# Side chains at the interface of a nanobody and ribosomal protein bS6

The target was small ribosomal subunit protein bS6, from Bacillota.

Target sequence: MAEVKHSYETVFIVSMNQGEEGIAALVTKFKDLIAAHGTVESVDEWGKRRLAYPIAKQAEGYYTLINFQSNPEFTAELDRIYKITDGILRSLIIKKDERKLKPQKAEEKAPAAEAAQASEEAPEAAE

Starting nanobody, numbered sequentially along the chain: EVQLVESGGGLVQAGGSLRLSCVASGIIVSKRPLAWYRQPPGNERDWVATIMRRFTFYADSVKGRFTVSRDNAKNTLYLQMNSLEPEDTATYYCWDDDTDIWGQGTLVTVSS

Every structure and binding effect described here was predicted by computation, not measured.

## CDR1 and CDR3 around the target's R49 and R50

R32Y/P33Q, in the binder's CDR1, gave a better predicted binder. R32 had only grazed the target's W46, whereas Y32 lay against both W46 and R49, flat partners that suit an aromatic ring. P33 had rested on target W46; Q33 instead hydrogen-bonded to the backbone of target R50 and leaned on Y63.

As the nanobody shifted, its Y37 gained a hydrogen bond to the backbone of target A52, while its F55 left target L65 and its D98 lost a salt bridge to target R49. Both replacements were carried forward into the template, the best design so far and the basis for each new mutant.

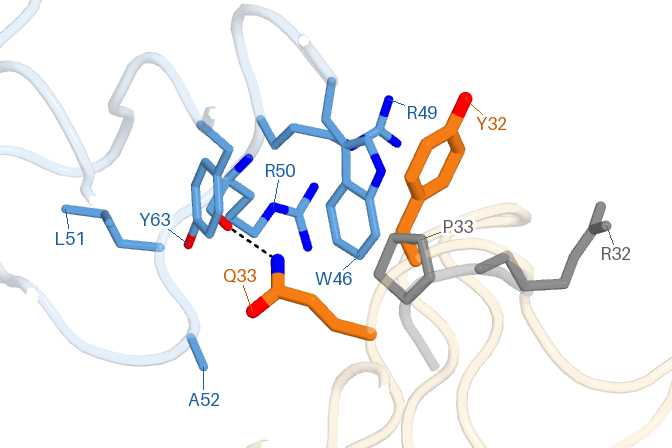
R32Y/P33Q near target W46, R49, R50 and Y63, with old side chains in gray, new ones in orange and target residues in blue. The close-ups each come from a single predicted structure, whose polar contacts are dashed; the text follows the consensus of the predictions, so the two can differ.

For W95E, in CDR3, the predicted binding outlook was strongly negative. The binder's W95 had rested against target R50, and the mutant could not be placed reliably on the target. Glutamate could in principle pair with arginine, but a broad ring apparently served R50 better than an opposite charge.

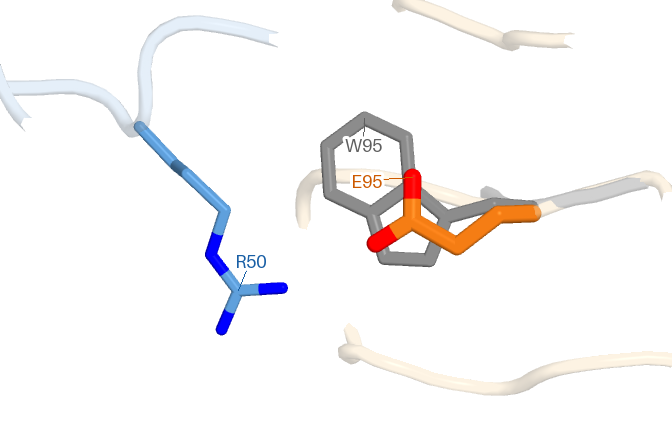
W95E overlaid on the template's pose, beside target R50.

## CDR2 on the target's strands

Binding under F55Y, in CDR2, was predicted to be severely impaired. F55 had nestled among the target's E9, T10, V11, L92 and I94, and no dependable arrangement emerged with tyrosine. The only addition was a hydroxyl, which may have been too bulky or too polar for this largely greasy patch.

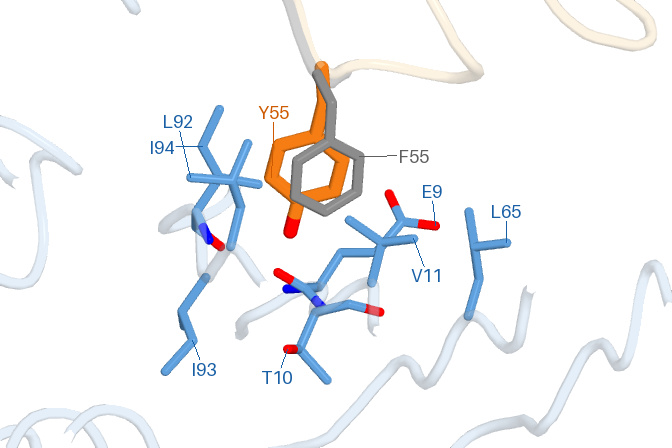
F55Y overlaid on the template's pose, among target E9, T10, V11, L92 and I94.

R53T/D100E, spanning CDR2 and CDR3, made a far worse predicted binder. R53 had formed salt bridges with target E9 and D44 while lying along W46 and L65, and the binder's D100 had paired with target R50. The mutant's placement was uncertain. Short, neutral threonine seems a harsher change than one acid for another, but neither replacement was tested alone.

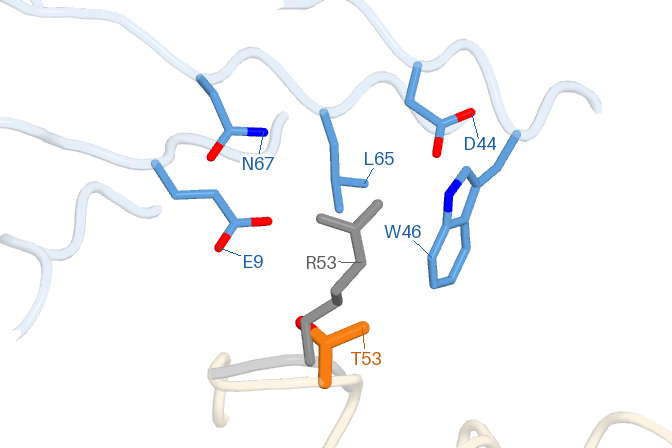
R53T with target E9, D44, W46 and L65.

The computed outlook for F57Y/Y58H, both in CDR2, was very poor. Y57 met target R90 and L92 just as F57 had, and neither residue at binder position 58 made a lasting contact. The nanobody moved, taking its R54 away from the like charge of target K96. These contacts did not explain so large a setback.

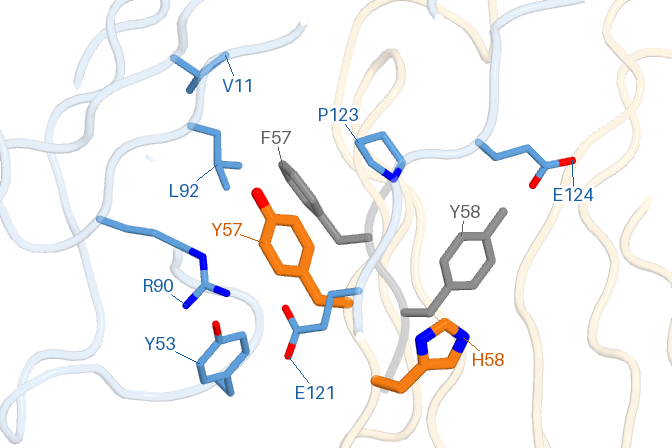
F57Y/Y58H with target residues including Y53, R90 and L92.

Predicted binding under R54H/Y58D, also in CDR2, was impaired. R54 had formed a salt bridge with target E9 while lying against the positively charged K96. In the shifted complex, H54 only brushed target E9 and I94, and binder position 58 again had no consistent partner. Losing the salt bridge plausibly hurt, though Y58D may have contributed.

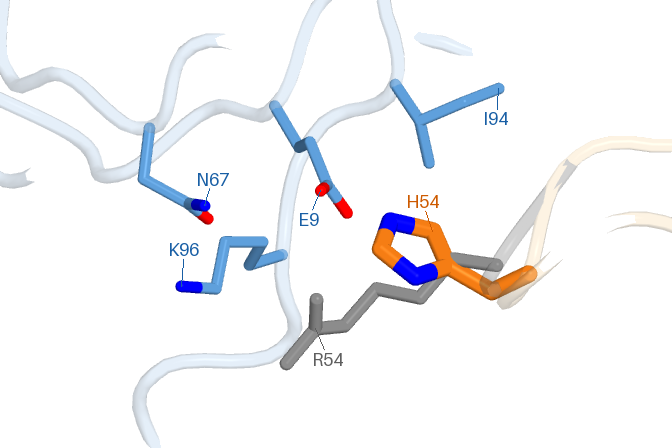
R54H near target E9, I94 and K96.

R53W/A59F, another CDR2 pair, produced a much worse binder in the prediction. A59 had made no sustained contact, and the mutant found no convincing position. Tryptophan might suit the target's W46 and L65, but it cannot reproduce R53's charge pairing with E9 and D44. That was a likely cost, although the bulk added by A59F could also have mattered.

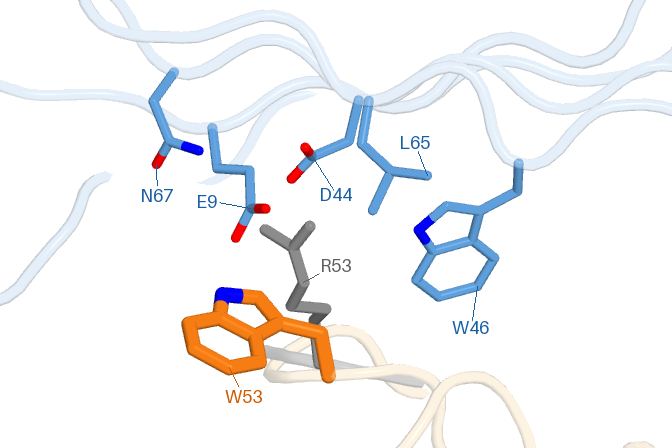
R53W overlaid on the template's pose, near target E9, D44, W46 and L65.

For R54Q alone, the modelled binding outlook was negative. The nanobody shifted, and Q54 hydrogen-bonded to target E9 and touched I94. A neutral amide removed the like-charge encounter with target K96 but also gave up the salt bridge, suggesting that arginine's attraction to E9 outweighed any repulsion.

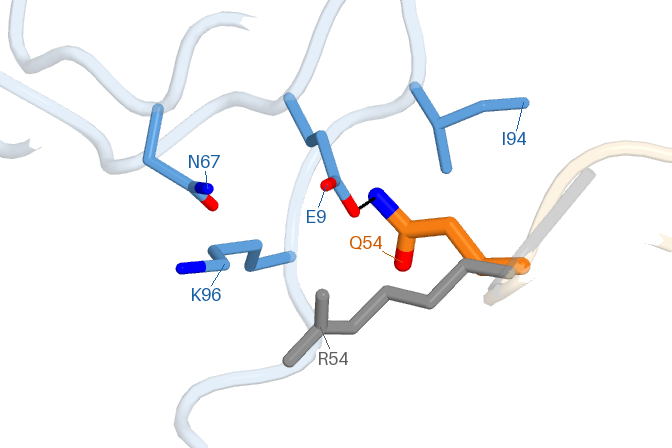
R54Q beside target E9, I94 and K96.

Binding under R54Y was computed to be greatly weakened. Arginine's salt bridge to target E9 was no longer possible, and the complex could not be modelled with confidence. Since the equally neutral glutamine had cost less, tyrosine's rigid bulk probably added a problem of fit.

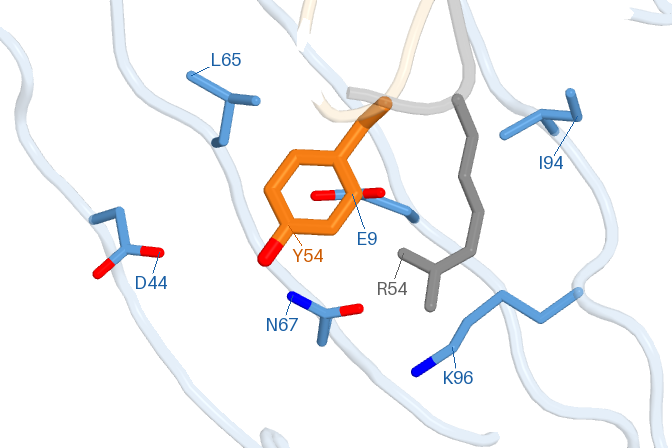
R54Y overlaid on the template's pose, with target E9, N67, I94 and K96.

## The loops facing the target's W46, R49 and E9

Y32R, which restored the starting CDR1 residue while keeping Q33, gave a far worse predicted binder. Without the ring that had lain against target W46 and R49, the nanobody had no trustworthy placement. Arginine may also have been repelled by R49. This reversal showed that Y32 mattered alongside Q33, though it left open how much Q33 itself contributed.

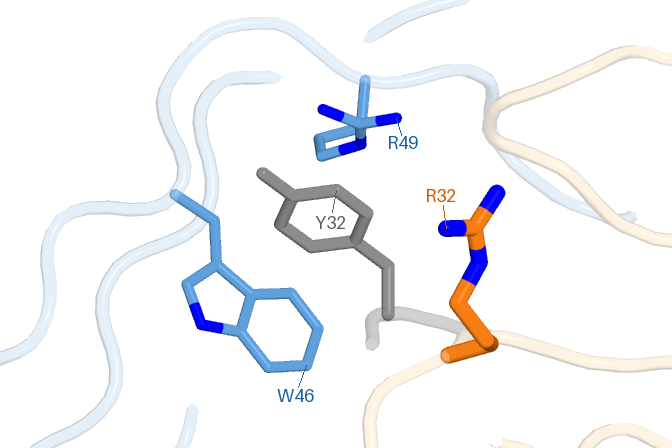
Y32R overlaid on the template's pose, beside target W46 and R49.

The predicted outlook for R54V/Y58A, in CDR2, was sharply negative. V54 touched target E9 and I94 without a salt bridge, and A58, unlike the tyrosine before it, made a hydrogen bond to target E121, backbone to backbone. The repositioned binder also brought M52 against target V11 and paired D98 with target R49. These gains apparently could not offset losing the arginine, the tyrosine or both.

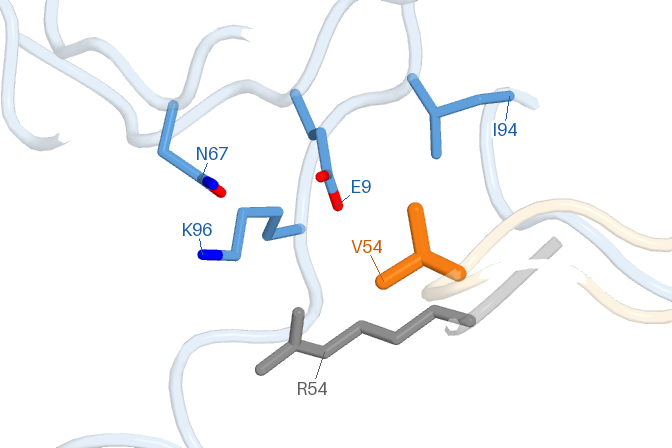
R54V near target E9, I94 and K96.

Binding under D98Q, in CDR3, was predicted to improve. D98 had only skimmed target R49, and after a shift in the complex Q98 had no persistent partner at all. No new contact accounted for the gain, so any benefit of removing the charge may have been indirect. D98Q joined R32Y/P33Q in the template.

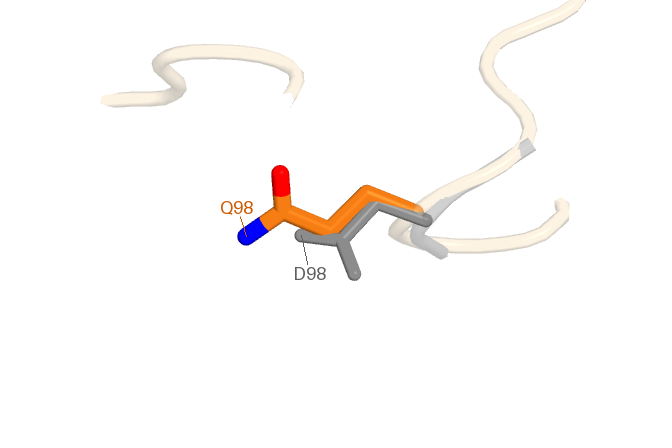
D98Q with the previous binder overlaid on the new pose, and no target residue near enough to draw.

## CDR2 around the target's L92 and I94

F55P yielded a far worse predicted binder than the updated template. F55 had still been seated among target E9, T10, V11, L92 and I94, and the mutant's position was left unresolved. Proline covers much less surface and restricts the backbone, so it may have both vacated the patch and distorted CDR2.

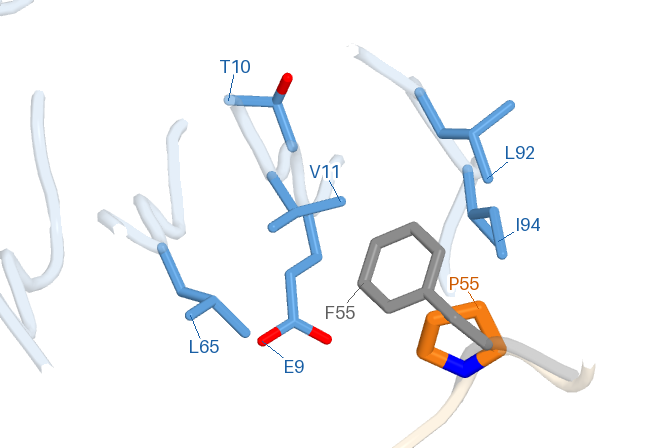
F55P overlaid on the template's pose, among target E9, T10, V11, L92 and I94.

For R54E/F57Y, the computed binding outlook was strongly unfavorable. R54 had paired with target E9, and F57 had lain across target R90 and L92; no reliable complex emerged for the mutant. Glutamate might attract target K96 but would be expected to repel E9. F57Y had also appeared in an earlier poor mutant, so the blame could not be assigned.

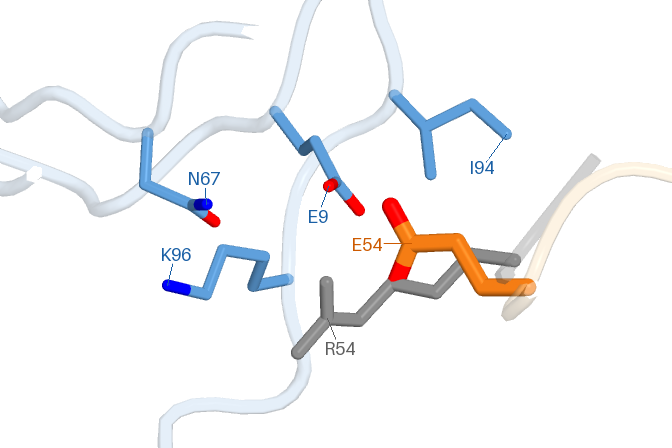
R54E overlaid on the template's pose, near target E9, I94 and K96.

Modelled binding under F55W/F57M was badly impaired. W55 kept the contacts with target V11, L92 and I94 but lost E9 and T10, while M57 kept target R90 and lost L92. As the binder moved, its K31 replaced R53 as the salt-bridge partner of target D44. A larger ring and a flexible chain together seemed to fit these strands less well than the phenylalanines had.

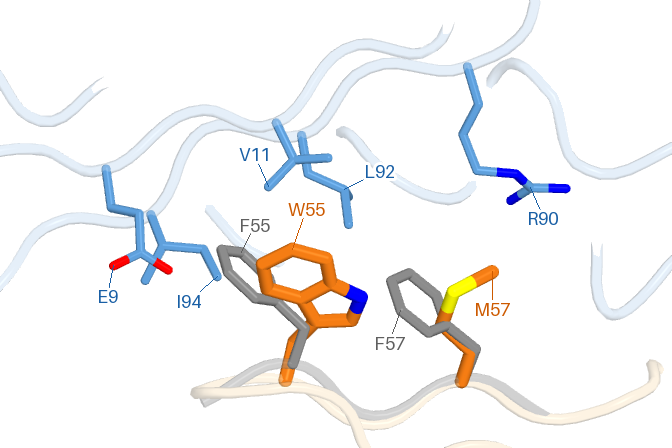
F55W/F57M with the template overlaid on the new pose, near target E9, V11, R90, L92 and I94.

## Binder positions 32 and 97 beside the target's R49

Y32F, in CDR1, made a much worse predicted binder. Where Y32 had rested on target W46 and R49, F32 made only glancing contact with W46, and the shifted binder brought T50 and W95 against target A52. Only a hydroxyl had been removed. It may have helped orient the ring, although no hydrogen bond was identified for it.

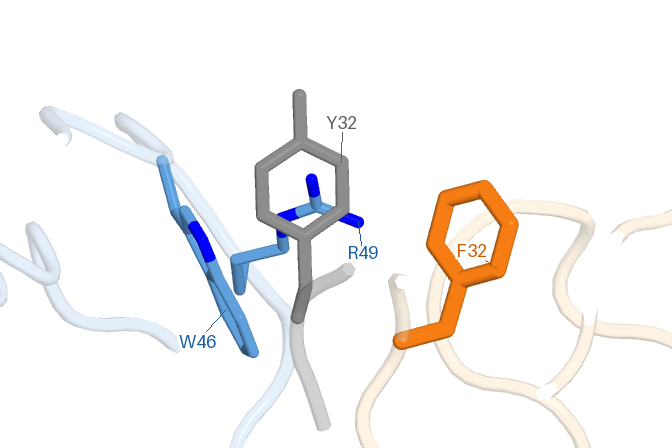
Y32F beside target W46 and R49.

The outlook for Y32W/D97W, in CDR1 and CDR3, was predicted to be very poor. Both original residues had engaged target R49, Y32 by lying against it and W46, and D97 through a salt bridge. The mutant could not be positioned with any certainty. The tryptophans removed that charge pairing and may have crowded the site.

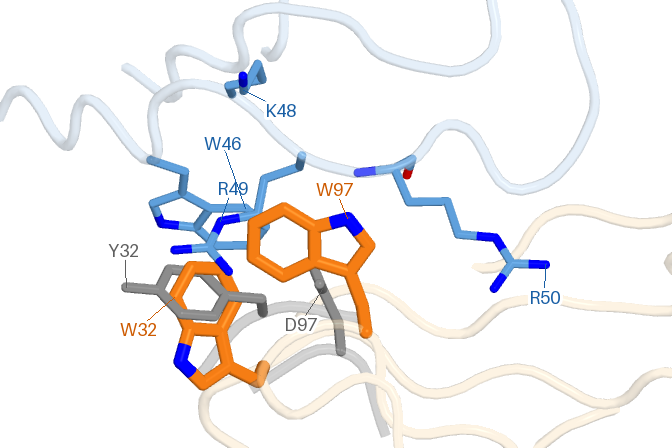
Y32W/D97W overlaid on the template's pose, with target W46, K48, R49 and R50.

Predicted binding under Y32S was severely impaired. Serine is too small to span target W46 and R49 as tyrosine had, and no credible binding arrangement was found. Taken with Y32F, this suggested that neither a ring nor a hydroxyl was sufficient by itself.

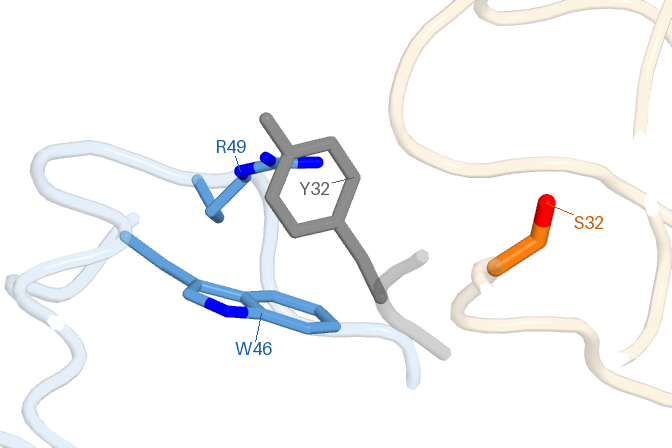
Y32S overlaid on the template's pose, near target W46 and R49.

Y32D/D97T gave a far worse computed binder. D32 lost tyrosine's hold on target W46 and R49. T97 gave up the salt bridge to R49, instead touching target A52 and hydrogen-bonding through its own backbone to target R50. In the shifted complex, the binder's T50 and W95 took over from its W47 against target A52, and its Q98 hydrogen-bonded to R49. The rearrangement evidently did not make up for what was lost.

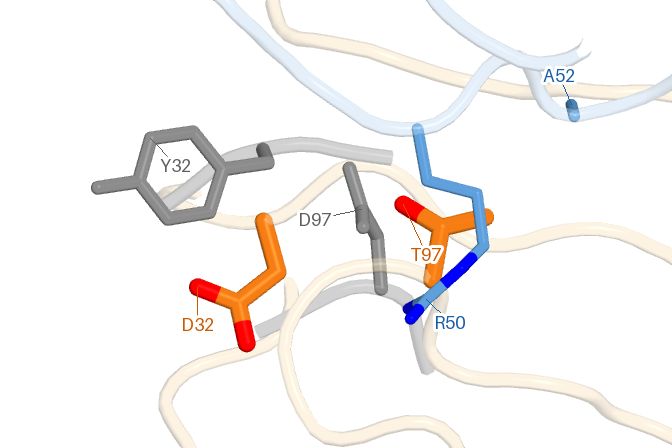
Y32D/D97T with the template overlaid on the new pose, beside target R50 and A52.

## What bS6 wants from a binder

The best design overall carried R32Y/P33Q/D98Q. It was predicted to bind far better than the starting nanobody, with moderate confidence in the modelled interface.

Final sequence: EVQLVESGGGLVQAGGSLRLSCVASGIIVSKYQLAWYRQPPGNERDWVATIMRRFTFYADSVKGRFTVSRDNAKNTLYLQMNSLEPEDTATYYCWDDQTDIWGQGTLVTVSS

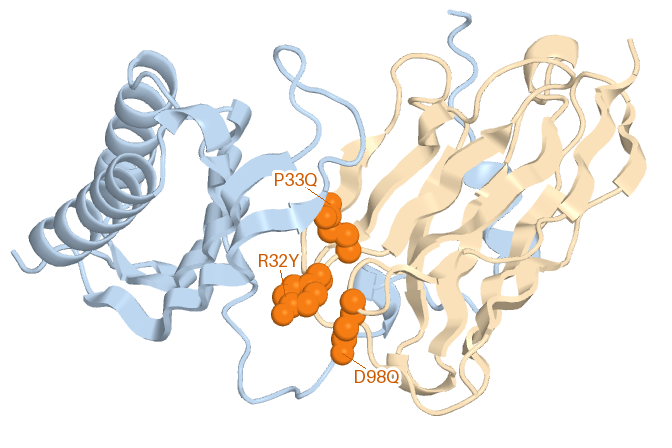
The whole final complex, with the target in pale blue, the binder in pale orange and the R32Y/P33Q/D98Q side chains as orange spheres.

In CDR2, the predictions favored long, positive side chains facing the target's acids: R53 for E9 and D44, and R54 for E9, even with target K96 close by. They favored phenylalanine at binder position 55 for the hydrophobic patch around target V11, L92 and I94, with F57 alongside on target R90 and L92. The evidence was firmest for R54 and F55, which were replaced individually.

Around the target's W46, R49 and R50, they favored tyrosine at binder position 32 and tryptophan at 95. Polar Q33 reached the backbone of target R50 and acidic D97 paired with target R49, though neither was tested alone. At binder position 98, glutamine was preferred to aspartate for reasons the contacts did not reveal. The binder's Y37 and W47 met the target's loop at A52 and Y53, and its M52 lay on target W46, Y63 and L65, but these were never varied.

The predictions argued against neutralizing or reversing the CDR2 arginines, trading the contacting rings for small or charged residues, and treating similar aromatics as interchangeable. Adding a hydroxyl at binder position 55 and removing one at position 32 were both predicted to cost a great deal of binding.